Scientist: This site poses a mixed problem. Greasy helix faces and a proline-containing loop want apolar cover, but arginines and acids sit among them and want partners of opposite charge. The target is a Tetracyclin repressor-like C-terminal domain-containing protein from a marine metagenome, and the binder is an 82-residue minibinder. Every structure here, and every effect on binding, is computed rather than measured.

Target sequence: MADIAASVGCSLRTLYDLAPSRDELVLTVIDRNLRRIGRRAISAVQPDLDPLAVIRSYLMAANLAVAATTPAFARDQAATPATHRLVTAHSDYLVAITRTLLDLAVERGDIAPTDTAAVARVVAGLGAMFALPENLETIDSTPKEAADAMVDVILRGLTTGA

Starting binder sequence: MSEKQFFAIYQIELMLEEVEEVLKKTKDPEEREEAKALMKYLREILEELESGGEDGGDDDDPPELLRKAIKKFFKFMFKKAK

A model of the two together, with the target as the first chain:
């Protein structure tokens, strides 16, 4: 609950007054984040951008969602069935966007042909993976820092040169 | 309605909003017709998702429908950029 309050910038008491249950509050936050990520992916399309630049932009934004994750919050998320299914559906959406943009990058010649489904699974899932309770204290970076860095490494490795 | 259907519907509605903005602002007749065609396509996917697919059985599941929508949407948007 404290993590959610920090995410929306209000006190824990205020959150309980606004939402009838913890599950409803988590669903509201996820819905808001989904809208923000979708708009960022859509609004990142500009005349001088390419698909890889769009991927970087929205994944960096999506990885903000794990910037302050604690082990307690991660366990609570996993223990709530409706919340878990919603988070999984959100993850599947990020993978679908990422795969589509990688396929466009291959089609344009920005990167060589590759298993874009596999790459998308990895790069779009890094934030959640680093935010797992068992992983949080095994690395020196925050989940967001690690995810952003690895996205950059992987995407650079896909290019045929600049 | 499953969580996967819910998210797919939300994302397609966002795409419709963006294509509608292009349609309102464009002065290019070809872009206008492409935007109209894309909006029709996205609405057809939305109807399929909202029907639940229980009767058909042959229709793609929600993640596959969303992928098709994403592909058409981003191809339209990146063609606009070039």

Scientist: Start with binder helix 3. Ile70 touches the target's Tyr93, Ala96, Ile97 and Thr100. What does Ile70→Ala do?

Colleague: It comes out ahead in the prediction and becomes the best design so far. Ala70 keeps only Thr100, while binder Lys4 gains a salt bridge with the target's Asp92. A smaller side chain may simply fit better here.

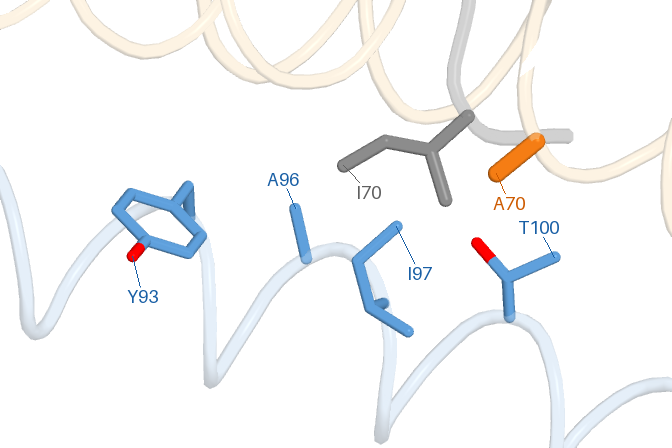
Close-up of Ile70→Ala, with the old side chain in gray, the new one in orange and the target's Tyr93, Ala96, Ile97 and Thr100 in blue. In every panel, a dashed line is a polar contact in that particular model; the description keeps to bonds found in a majority of the models.

Scientist: Next, three replacements together: Tyr10→Trp, Phe74→Val and Phe78→Tyr. On helix 1, Tyr10 packs against the target's Arg35 and hydrogen-bonds to its backbone. On helix 3, Phe74 meets Val45, Ile97, Leu101 and Leu104, and Phe78 covers Asp50, Pro51, Val54, Leu101 and Leu104.

Colleague: That design comes out far behind in the prediction, so it is dropped. Trp10 still packs on Arg35 but loses the hydrogen bond, Val74 keeps only Leu101 and adds Thr100, and Tyr78 gains a hydrogen bond to the loop backbone. The smaller Val74 probably covers less apolar surface, but the three effects can't be separated.

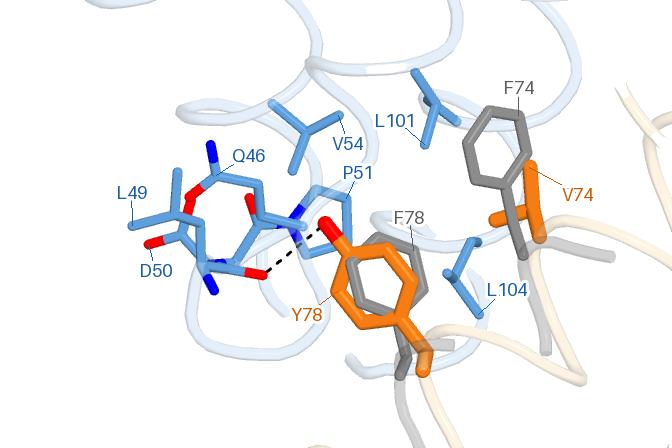
Close-up of Phe78→Tyr and Phe74→Val near the target's Leu49, Asp50, Pro51, Val54, Leu101 and Leu104.

Scientist: What about Phe78→Glu alone, giving up that same apolar contact with the loop and helix?

Colleague: This one comes out behind in the prediction, and the best design so far stands. Glu78 forms a salt bridge with the target's Arg108 and touches Leu49, but the other contacts go. Perhaps a negative charge sits poorly so close to the target's Asp50.

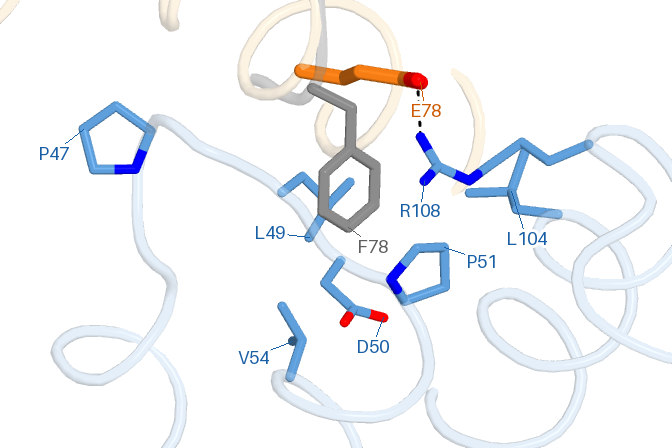
Close-up of Phe78→Glu near the target's Leu49, Asp50, Pro51, Val54 and Arg108.

Scientist: Now a pair: Tyr10→Phe, which removes the hydroxyl that bonds to Arg35's backbone, and Pro63→Ile at helix 3, where the proline scarcely reaches the target's Ala96.

Colleague: The pair comes out ahead in the prediction, and both replacements are carried forward. Phe10 still packs on Arg35, and Ile63 now reaches Asp92 and Tyr93. The added apolar contact from Ile63 may help, though neither replacement is tested alone.

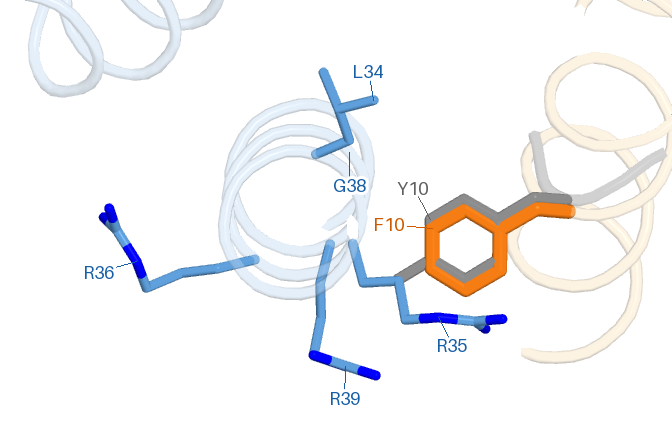
Close-up of Tyr10→Phe near the target's Leu34, Arg35 and Arg39.

Scientist: Can phenylalanine replace charge? Take Glu3→Phe with Lys75→Phe. Glu3 pairs with the target's Arg85 and touches Leu86; Lys75 pairs with Glu107 and packs on Leu104.

Colleague: Together they come out behind in the prediction and are not kept. Phe3 lies against Arg85 and Leu86, but Phe75 hardly meets Leu104. Both original salt bridges vanish, although binder Lys71 picks up Glu107. Lost charge pairing is a likely reason, without showing which position matters more.

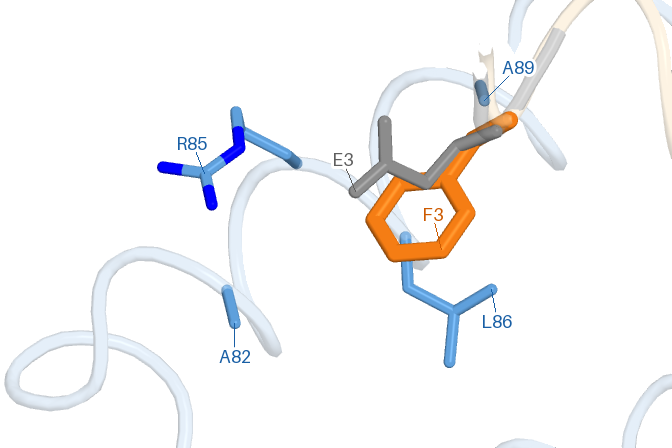
Close-up of Glu3→Phe near the target's Arg85, Leu86 and Ala89.

Scientist: Then Phe10→Tyr, restoring the hydroxyl, with Gln11→Ala. Phe10 packs on Arg35, and its neighbor Gln11 on Tyr93.

Colleague: It comes out level in the prediction, so the best design so far is unchanged. Tyr10 regains the hydrogen bond to Arg35's backbone and also touches Leu34; Ala11 still touches Tyr93. The regained bond brings no visible gain, though Ala11 could be masking one.

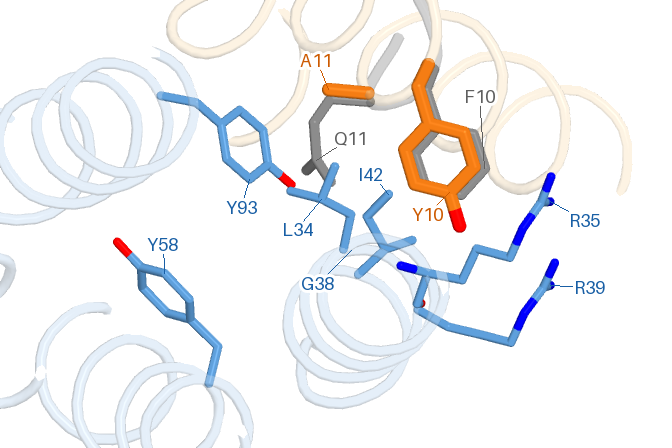
Close-up of Phe10→Tyr and Gln11→Ala near the target's Leu34, Arg35 and Tyr93.

Scientist: Does position 74 need a ring? In Phe74→Leu, the old side chain packs on Val54, Ile97 and Leu101.

Colleague: Leucine comes out behind in the prediction and is set aside. Leu74 meets Val45, Thr100 and Leu101 instead. It is apolar too, so the likely shortfall is the size of the aromatic ring.

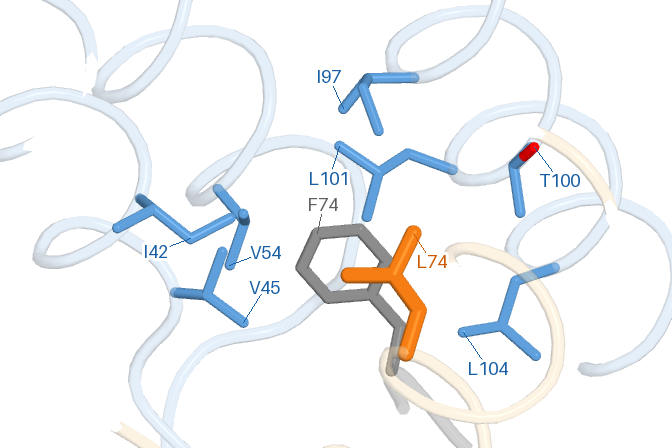
Close-up of Phe74→Leu near the target's Val45, Val54, Ile97, Thr100 and Leu101.

Scientist: And more bulk on helix 1, with Leu14→Phe? Leu14 packs on Arg39.

Colleague: In the prediction it comes out level, and Leu14 stays. Phe14 reaches Gly38 and Ile42 as well as Arg39, yet the extra contact earns nothing noticeable.

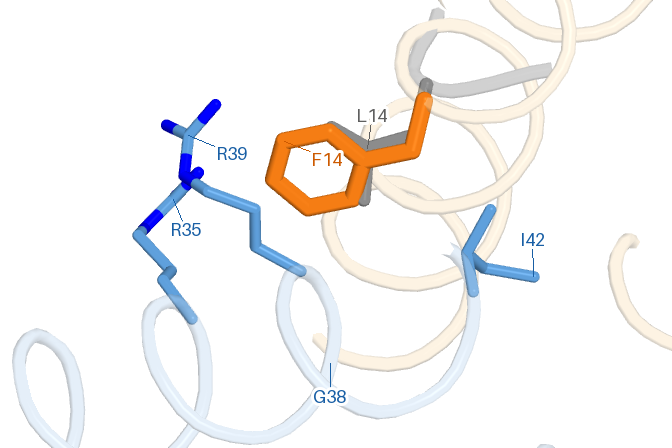
Close-up of Leu14→Phe near the target's Gly38, Arg39 and Ile42.

Scientist: Back to position 70, where Ala70 touches Thr100. Would Ala70→Val fill the space better?

Colleague: Valine comes out behind in the prediction, so alanine remains. Val70 still touches Thr100, but binder Leu66 and Phe74 both lose Ile97. As with the original isoleucine, the extra bulk seems unwelcome.

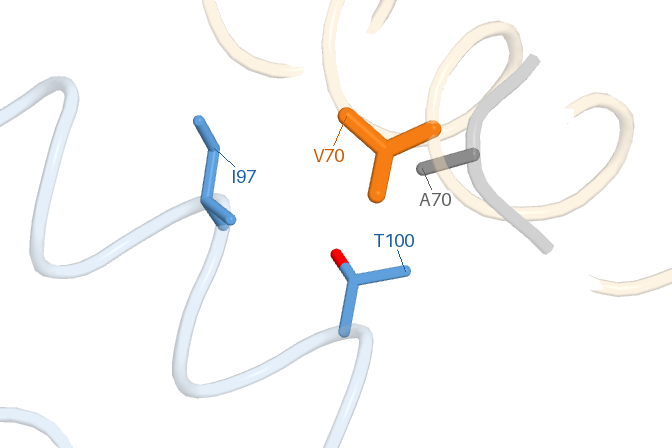
Close-up of Ala70→Val near the target's Ile97 and Thr100.

Scientist: Gln11→Asn is a subtler replacement: still polar and uncharged, but shorter. Gln11 packs on Tyr93.

Colleague: It comes out ahead in the prediction, and Asn11 is carried forward. Asn11 packs on Tyr93 just as glutamine does, so the contacts don't explain the gain.

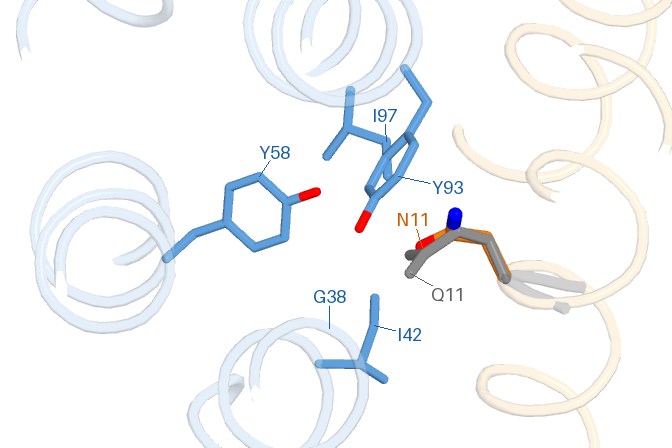
Close-up of Gln11→Asn near the target's Tyr93.

Scientist: Three more at once: Phe7→Leu, Leu66→Val and Lys71→Arg. Phe7 packs on Leu34, Leu86, Ala89, His90 and Tyr93; Leu66 on Tyr93 and Ile97. Lys71 lies only at the edge of Thr100, Leu104 and Glu107.

Colleague: The trio comes out ahead in the prediction and becomes the best design so far. Leu7 keeps Ala89, His90 and Tyr93, and Val66 keeps both its contacts. Arg71 packs on Leu104 and forms a salt bridge with Glu107. That opposite-charge pairing may contribute, but no single replacement can take the credit.

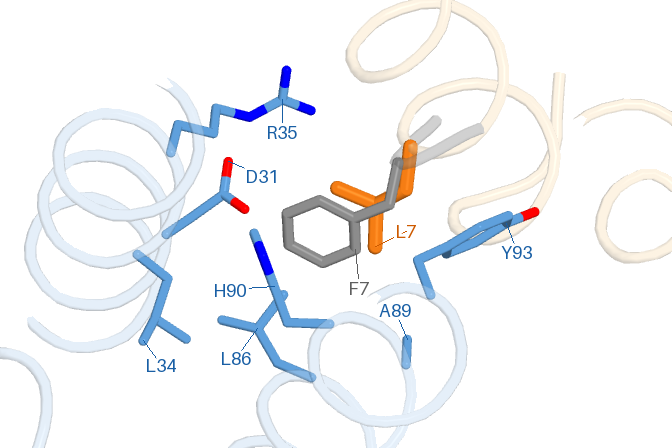
Close-up of Phe7→Leu near the target's Leu34, Leu86, Ala89, His90 and Tyr93.

Scientist: Consider Leu14→Val, Gly53→Pro and Phe78→Arg together. Leu14 touches Arg39 and Ile42, Gly53 is in a loop away from the target, and Phe78 covers Asp50, Pro51, Val54, Leu101 and Leu104.

Colleague: The combination comes out level in the prediction and isn't adopted. Val14 keeps its contacts and Pro53 makes none. Arg78 loses the apolar ones and sits near Arg108, a like charge. Offsetting effects could be hidden here.

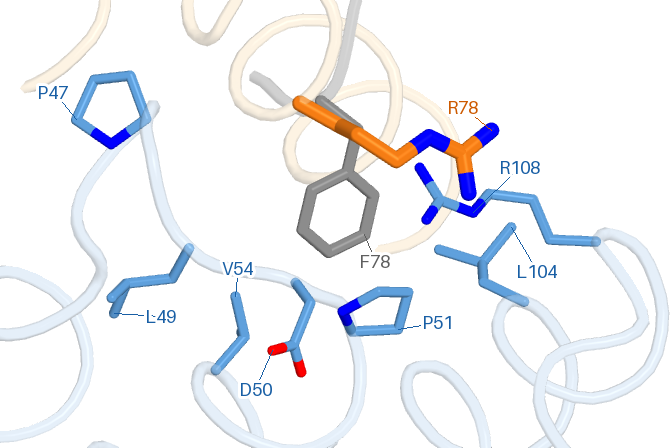
Close-up of Phe78→Arg near the target's Asp50, Pro51, Val54, Leu104 and Arg108.

Scientist: So what does Leu14→Val do alone, at that same contact with Arg39 and Ile42?

Colleague: Alone, too, it comes out level in the prediction, and leucine stays. Val14 holds the same two residues. Both are apolar side chains, and the position seems tolerant of size.

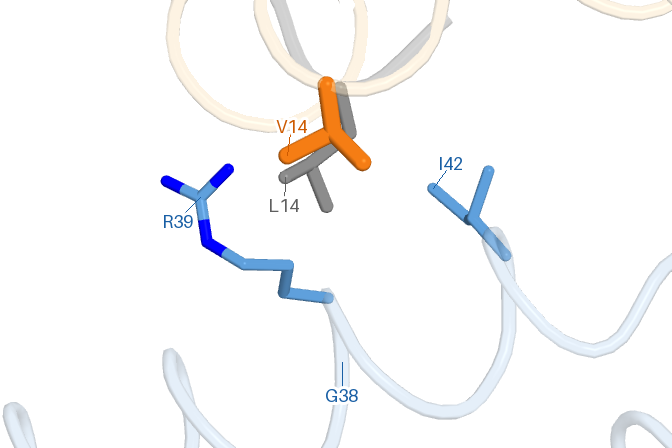
Close-up of Leu14→Val near the target's Arg39 and Ile42.

Scientist: And Met39→Ile, on helix 2, where the methionine has no steady contact with the target?

Colleague: No shift: it comes out level in the prediction, and Met39 is kept. Ile39 doesn't touch the target either, which fits the result.

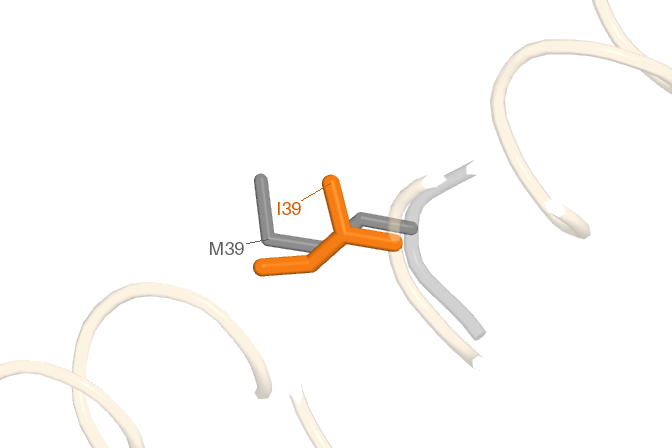
Close-up of Met39→Ile, with no target residue close enough to be drawn.

Scientist: Now Phe78→Arg by itself, giving up the ring's contacts with Asp50, Pro51, Val54, Leu101 and Leu104.

Colleague: Again it comes out level in the prediction, so Phe78 stays. Arg78 loses those contacts and lies near Arg108. Losing the ring therefore can't alone explain why glutamate falls behind; the acid's negative charge remains a plausible culprit.

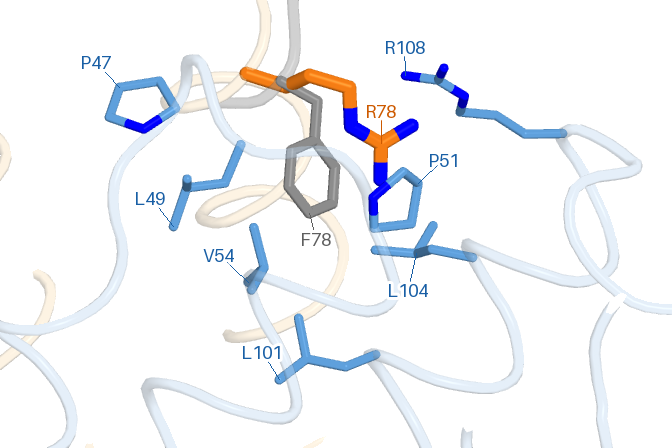
Close-up of Phe78→Arg near the target's Pro51, Val54, Leu101, Leu104 and Arg108.

Scientist: Which design leads overall, then?

Colleague: The one that gained Leu7, Val66 and Arg71, on top of Phe10, Asn11, Ile63 and Ala70. It comes out far ahead of the starting design in the prediction.

Final binder sequence: MSEKQFLAIFNIELMLEEVEEVLKKTKDPEEREEAKALMKYLREILEELESGGEDGGDDDDPIELVRKAARKFFKFMFKKAK

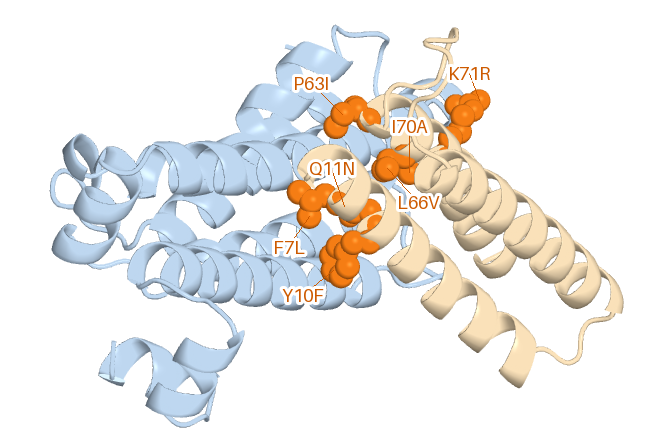
The whole final complex, with the target in pale blue, the binder in pale orange and the side chains that differ from the start as orange spheres.

Scientist: What does this target want from a binder?

Colleague: The predictions favor two binder helices, 1 and 3, carrying the interface. Position 74 has the clearest demand: a phenylalanine against Val45, Ile97 and Leu101, since leucine alone falls behind. Position 70, beside Thr100, favors alanine over valine or isoleucine. Position 10 suits phenylalanine on Arg35, and the tyrosine hydroxyl seems dispensable. Position 11 favors asparagine beside Tyr93, for reasons the contacts don't show.

Scientist: And the less certain positions?

Colleague: Position 14 accepts leucine, valine or phenylalanine. Position 78 accepts phenylalanine or arginine. Leu7, Ile63, Val66 and Arg71 all arrive in winning combinations, so their separate worth is unknown, though Arg71 does pair sensibly with Glu107.

Scientist: What should be avoided?

Colleague: Glutamate at 78, extra bulk at 70 and a smaller side chain at 74. Be wary, too, of replacing the charges at 3 and 75 with phenylalanine together. More contact isn't automatically better here: alanine at 70 touches less than isoleucine and is still predicted to be the better choice.